The target is an invertase inhibitor from Asparagales.

Target sequence: MKLLTILLLFLHSIILSAHHHHHHHHPDIVQDTCKKCSSPDANYTLCVDSFDSIPRSHRADLRGLGVIAAKLGARNAKLVRSKVRTMLKSHPKDGAGYLTSCLETCLELYSDSVSGLKDSATAIRGGRYDYANVAISAAVDAPGECEDGFSEGGIDSLLTEENHEFFGHAVIALDVTAMLQGQTR

Starting minibinder: MPDWLRRRLARLLGSPRARRPGDWRGQLTDEERAEYEAFIDSIDPDDPRAPGLFARSSQRLRRRILERLAA

Computed backbone of the complex, before any changes:
């Protein structure tokens, strides 16, 4: 009875520890890559969750993760672009207004980010990491510039959560691309 | 210089991203940099469209850089 009680407490502790660590001790390209993201703005949890949403990420090499990250960024930019288009359709009648100008600026910023991140995915696949790094660095600026328009006009942003979320994705793509450049240089 | 422009310039020039190797700002030619600086100097700070014009000018410059690099 005393020995069995000690064994059950020990097994319970081992089970709890294993359950909370959920495969984190196995070699895993996703976790290893996300730990190496060195940008001050890097978000480890977002990085892992984003790659986990694409199951083949766990079987990719670093270049494959770079392509996936750029495509996830482009997908997120498309969602924001679509939301901005809907906002412009709903409130266009006073087209010279400051809010409309902010939304039109954001629309152009996110349209360029979609194209830039799609082109970056192609460039990464072809080993053109210098091009991808430049294009992704431009996309990383888009959410801040969109947000700045609202702030400078003294009006509430309509896109704060969208800008924050896209920024996180763009930073992942930037950091993985920087790792790829470091391997070839 | 108006506060909104000062903040925009501080973010652009002082950003940790702007100092990274391979950042798009590091790809500016002397001509492109001079054109951008001249545009910034030409902004009417009292024009309510000025912040949007600043952002769109930066976008056109980034497009030119990427087109040049893709060639």
């Amino acid at each position: 009875m005393k020995l069995l009680t000690i064994l059950l407490l020990f097994l319970h502790s081992i089970i709890l520890s294993a359950h909370h660590h959920h495969h984190h001790h196995h070699p895993d390209i996703v976790q290893d890559t996300c730990k190496k993201c060195s940008s001050p703005d890097a978000n480890y949890t977002l990085c892992v969750d984003s790659f986990d949403s694409i199951p083949r990420s766990h079987r990719a090499d670093l270049r494959g993760l770079g392509v996936i990250a750029a495509k996830l960024g482009a997908r997120n930019a498309k969602l924001v672009r679509s939301k901005v288009r809907t906002m412009l359709k709903s409130h266009p009648k006073d087209g010279a207004g400051y809010l409309t100008s902010c939304l039109e600026t954001c629309l152009e910023l996110y349209s360029d980010s979609v194209s830039g991140l799609k082109d970056s995915a192609t460039a990464i696949r072809g080993g053109r990491y210098d091009y991808a790094n430049v294009a992704i660095s431009a996309a990383v600026d888009a959410p801040g510039e969109c947000e700045d328009g609202f702030s400078e006009g003294g009006i509430d942003s309509l896109l704060t959560e969208e800008n924050h979320e896209f920024f996180g994705h763009a930073v992942i793509a930037l950091d993985v691309t920087a790792m790829l450049q470091g391997q070839t240089r | 210089m108006p506060d909104w422009l000062r903040r925009r310039l501080a973010r652009l020039l002082g950003s940790p991203r702007a100092r990274r190797p391979g950042d798009w700002r590091g790809q500016l030619t002397d001509e492109e940099r001079a054109e951008y600086e001249a545009f910034i100097d030409s902004i009417d700070p009292d024009d309510p469209r000025a912040p949007g014009l600043f952002a769109r000018s930066s976008q056109r410059l980034r497009r030119r850089i990427l087109e040049r690099l893709a060639a």

All structures and binding changes described here are computed predictions, not lab measurements.

The first mutant, R62K, is predicted to bind the target better than the starting design. In the binder's third helix, R62 rests against target A138 and forms a salt bridge with E145. Lysine keeps both contacts and also pairs with target D141, so its compact charged tip may fit better between these acidic side chains. This mutant becomes the running best.

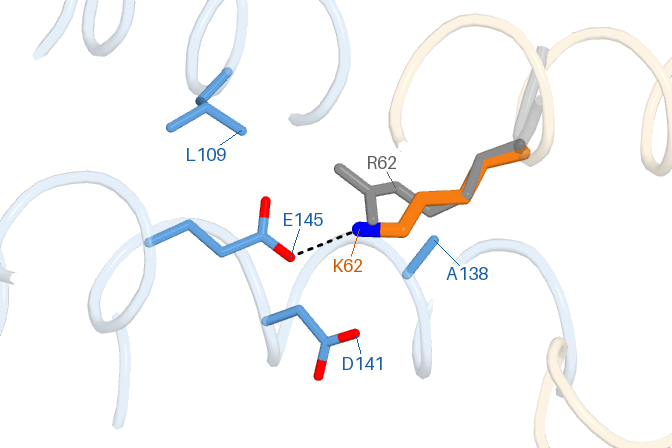
R62K near target L109, A138, D141 and E145, with the old side chain in gray, the new one in orange and target residues in blue. Here and below, any dashes link polar atoms that lie close in one sampled model; the text counts only contacts that most of the models share.

Carrying S57A, the modelled complex appears less stable than the running best. Neither serine nor alanine at this third-helix position keeps in touch with the target, so the effect is probably indirect. Binder S58 gains a hydrogen bond to target E145, but binder R17 loses its hold on target D41, V140 and D141. Serine stays.

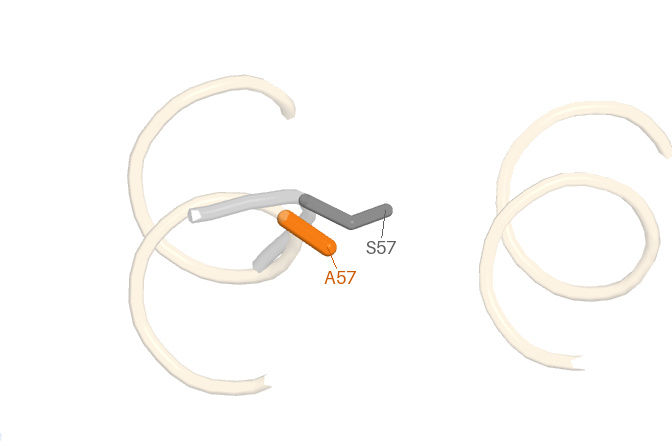
S57A, with no target residue near enough to draw.

The binder with D23Y/E67A is predicted to underperform the running best by a wide margin. Loop residue D23 only grazes target S137, whereas tyrosine lies against S137, D141 and L174 and hydrogen bonds to the first two. Position 67, in the third helix, has no lasting contact either way. The added contacts do not explain the loss, and both swaps are dropped.

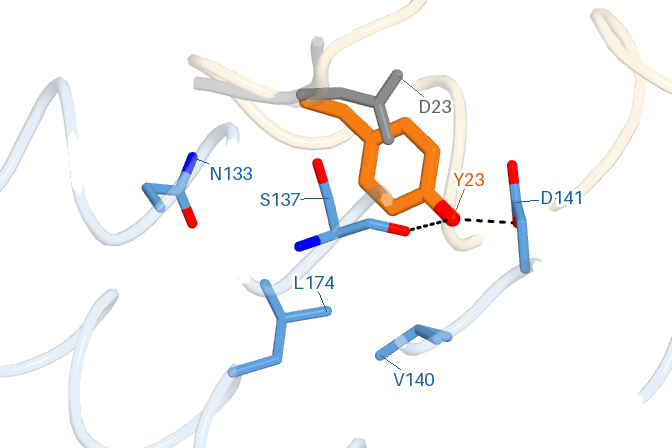
D23Y among target N133, S137, V140, D141 and L174.

The R63N/L66W variant is expected to bind far worse and is discarded. In the running best's third helix, R63 forms salt bridges with target E108 and D112, while L66 nestles against target Y131, V134 and A135. The mutant cannot be placed reliably, so its contacts are unknown. Removing a positive charge could hurt, as could crowding a bulky ring into the leucine's space.

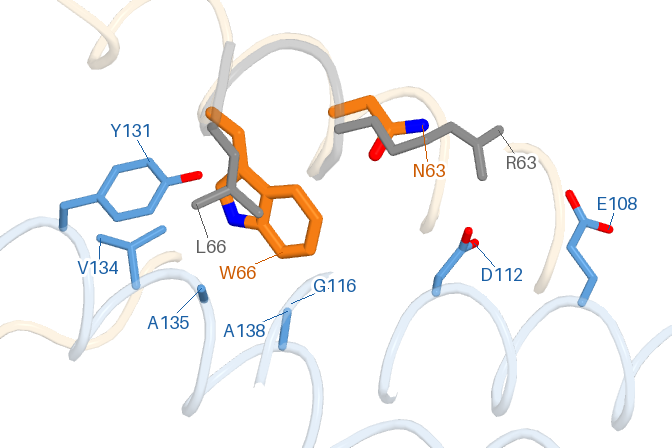
R63N/L66W with nearby target residues, including E108, D112, Y131, V134 and A135.

With W24Y, the computed complex looks much less stable than the running best. The loop tryptophan covers target S137 and A138, hydrogen bonds to D141, and bonds to S137 through its own backbone. Tyrosine touches target V134 and S137 but makes neither bond. Tryptophan's broad ring and NH donor seem to suit this spot in a way tyrosine cannot copy, and W24 is retained.

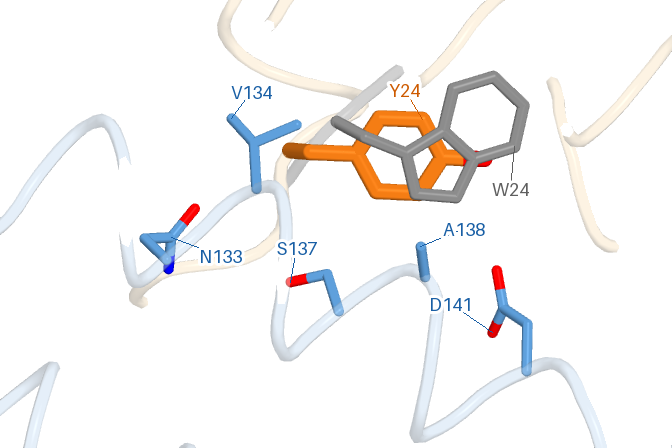
W24Y beside target N133, V134, S137, A138 and D141.

The binder with G22A/D23L falls far short of the running best in the prediction. Both original loop residues skim the target near S137. Alanine makes no lasting contact, leucine reaches target L174, and the binder shifts, breaking the salt bridges from its R8 and R17 to target E152 and D41, respectively. The loop may need glycine's flexibility or aspartate's polarity, and it keeps both.

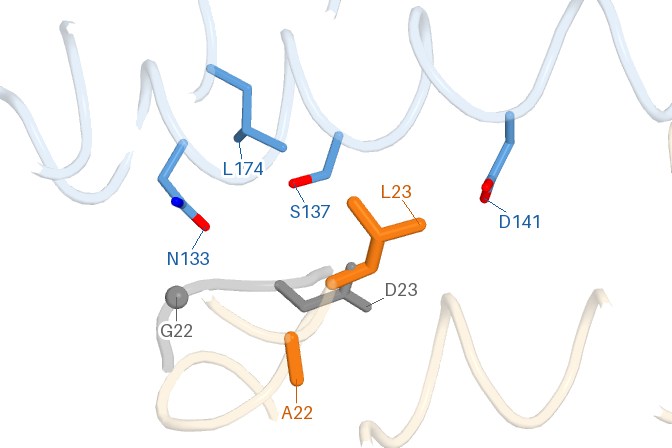
G22A/D23L near target N133, S137, D141 and L174.

The L66N variant is predicted to bind much worse. Asparagine sits against the same target residues as leucine, Y131, V134 and A135, but a polar amide is probably a poor partner for this greasy patch. Elsewhere, binder W24 slips off target A138, and binder Q59 loses its hydrogen bond to target D112. Leucine stays.

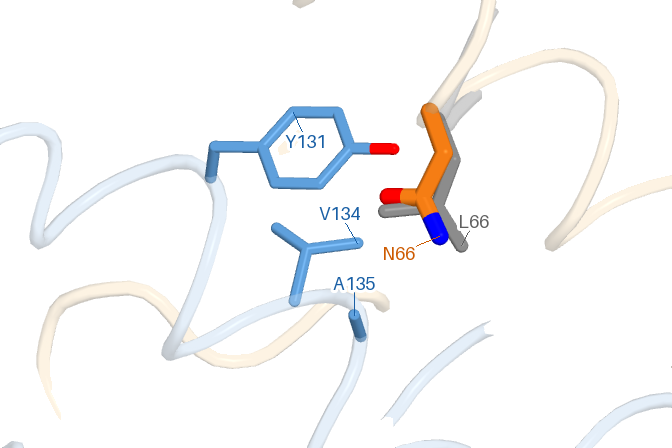
L66N against target Y131, V134 and A135.

Carrying R7K/F54V, the modelled complex appears more stable than the running best. In the first helix, R7 brushes target E152, while lysine has no regular partner. Position 54, in the third helix, makes no sustained contact before or after, and binder R17 loses its salt bridge to target D41. The contacts leave the gain unexplained, and neither swap can be credited alone. Both carry forward.

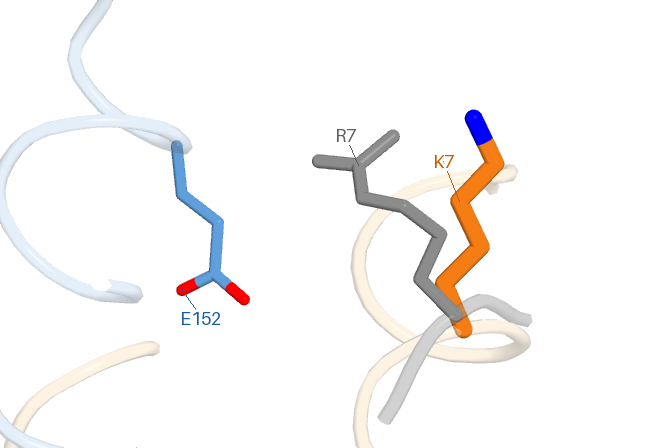
R7K next to target E152.

The binder with L28A is predicted to outbind the running best. Neither side chain at this loop position engages the target, but a smaller one may let the binder settle differently. Binder L12 now meets target D141, the backbone of binder P21 hydrogen bonds to target N133, and binder K62 bonds to the backbone of target A138. A backbone bond between binder G22 and target V134 is lost. L28A joins the running best.

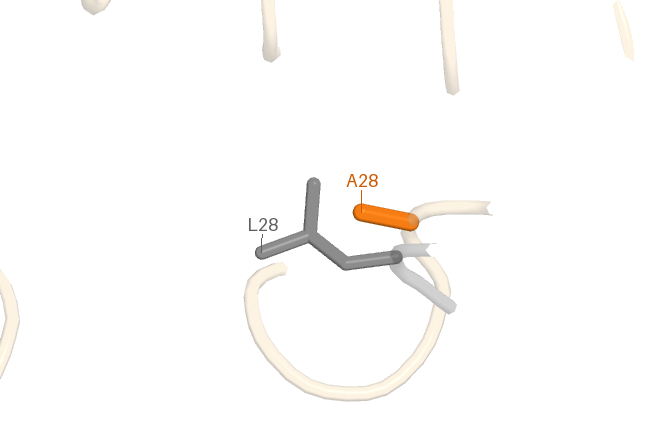
L28A, with no target residue within drawing range.

The R8I/L69N variant is expected to bind far worse. In the first helix, isoleucine still touches target D148 but cannot form arginine's salt bridges to D148 and E152. In the third, asparagine keeps leucine's contact with target Y131 but loses V134 and a backbone hydrogen bond to R128. Lost charge pairing, lost hydrophobic cover or both could be responsible, and neither swap is kept.

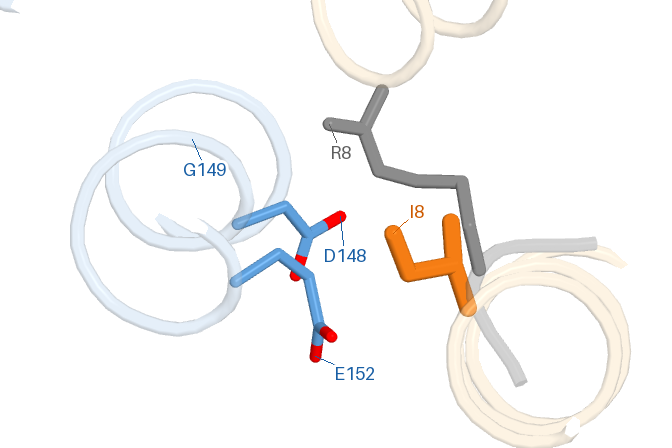
R8I beside target D148, G149 and E152.

With R17F, the predicted complex appears far less stable than the running best. The loop arginine leans on target V140, while phenylalanine lies against another patch: P143, G144, E147, N163, H164 and F167. The binder shifts, pulling its W4 off target E152 and its R8 off target D148. The ring's new contacts seem to come at the first helix's expense, and R17 stays.

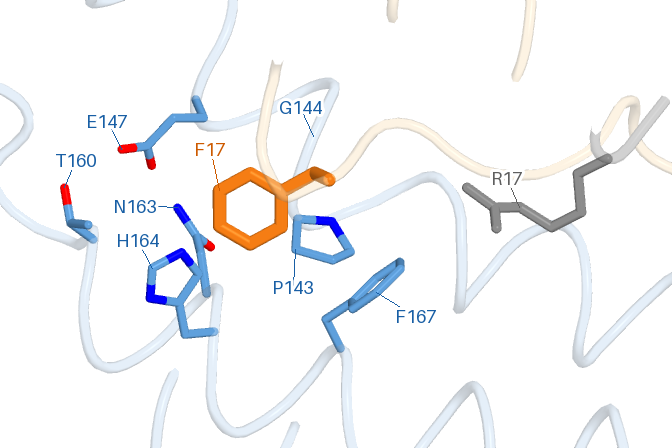
R17F near target P143, G144, E147, N163, H164 and F167, with the old binder overlaid on the new pose.

The binder with P51M is computed to underperform the running best. In the third helix, proline only just reaches target Y98 and E152. Methionine makes fuller contact with both, but binder W4 loses its place against E152. The longer side chain may simply displace a useful contact, and the swap is dropped.

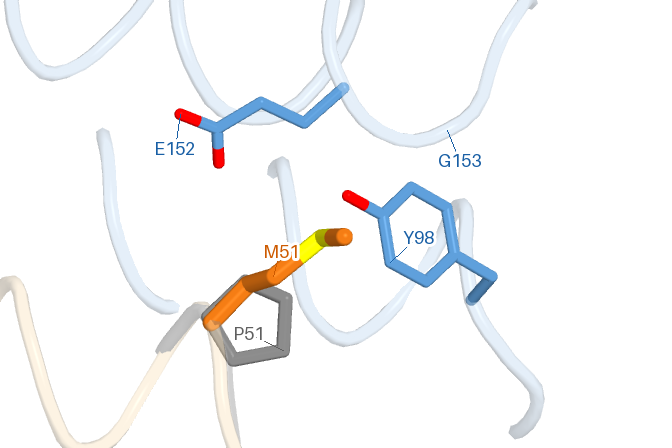
P51M near target Y98, E152 and G153.

The R20Y/Q59R variant is predicted to bind much worse. Loop residue R20 hydrogen bonds to target N133 and rests on L174, whereas tyrosine merely grazes target P40. In the third helix, Q59R trades a hydrogen bond to target D112 for salt bridges with E108 and D112. That looks like a good charge match, so the loop may be the problem, especially as binder P21 also lets go of N133. The effects cannot be separated, and both swaps are discarded.

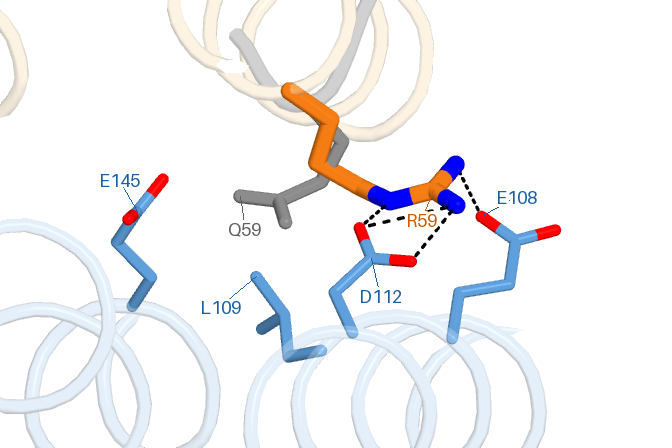
Q59R among target E108, L109, D112 and E145.

Carrying L12I/R17K, the modelled complex appears less stable than the running best. L12, in the first helix, lies against target D141 and E145, but isoleucine, which branches closer to the backbone, only brushes E145. In the loop, lysine loses arginine's contact with target V140. Both swaps preserve the general chemistry, which suggests that shape matters in at least one place. Neither is kept.

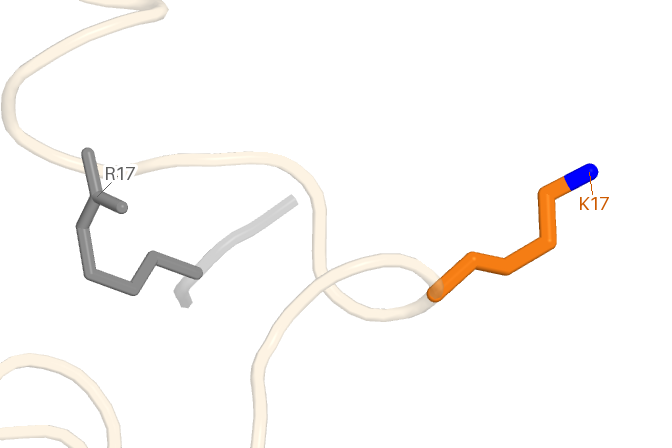
R17K with the old binder overlaid on the new pose and no target residue close enough to show.

The binder with W24V/Q59K is expected to trail the running best badly and is set aside. It has no reliable placement on the target from which to read new contacts. Valine lacks the ring that W24 lays over target S137 and A138 and cannot replace its bond to D141. That fits the W24Y result, though changing binder Q59, which meets target L109 and D112, may also contribute.

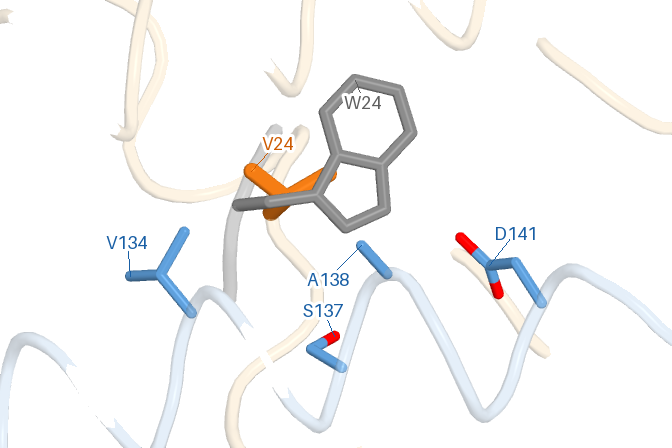
W24V with target V134, S137, A138 and D141.

The K7R/K62Y variant is predicted to bind worse. Arginine, restored at position 7, finds no regular partner. Tyrosine at 62 stays against target A138 and adds a hydrogen bond to D112, but gives up lysine's salt bridge to E145 and its bond to the A138 backbone. A positive charge probably suits this acidic neighborhood better, and both lysines remain.

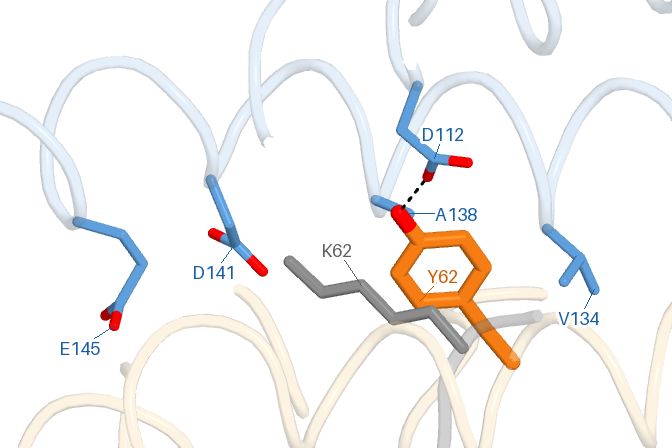
K62Y among target D112, V134, A138, D141 and E145.

With L12H/R17E, the computed complex looks far less stable than the running best. Histidine hydrogen bonds to target E145 in place of leucine's snug contact with D141 and E145. Glutamate loses arginine's contact with target V140, and binder R11 loses its salt bridge to target E152. A negative charge near so acidic a surface may be repelled, though the histidine could share the blame. Both swaps are dropped.

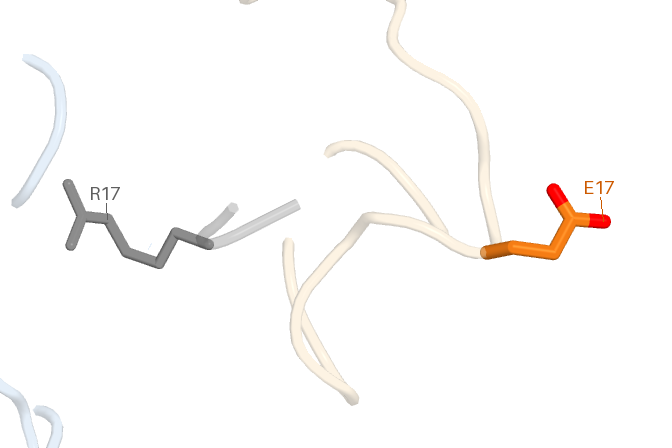
R17E with the old binder superimposed on the new pose and no target residue near enough to draw.

The best design overall carries R7K/L28A/F54V/R62K. It is predicted to bind far better than the starting design, and its interface is modelled with confidence.

Final sequence: MPDWLRKRLARLLGSPRARRPGDWRGQATDEERAEYEAFIDSIDPDDPRAPGLVARSSQRLKRRILERLAA

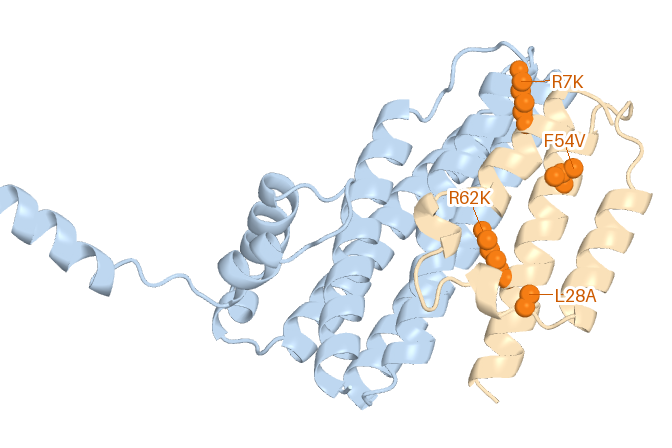
The whole final complex, with the target in pale blue, the binder in pale orange and side chains that differ from the start as orange spheres.

The predictions favor a binder that meets this target's acidic helices with positive charge. Binder R8 and R11 pair with target D148 and E152, binder R25 with target D141, and binder R63 with target E108 and D112. At position 62, facing target E145, lysine is preferred to arginine. Binder W4, L12 and Q59 fill in around these pairs.

They also favor tryptophan at binder position 24, over target S137 and A138, and leucine at 66, on the hydrophobic patch of target Y131, V134 and A135, with binder L69 alongside. The loop fares best with arginine at 17 and, judging only from paired swaps, with R20, G22 and D23 left alone. Away from direct contact, alanine is preferred at 28, and K7 and V54 help as a pair, although alanine at 57 hurts.

The changes to avoid are polar side chains on the hydrophobic patch, a smaller residue at 24, and lost or reversed positive charge near the target's acids. Extra contact alone is a poor guide: mutants with phenylalanine at 17, tyrosine at 23 or methionine at 51 all touch more of the target at those positions, yet all are predicted to bind worse.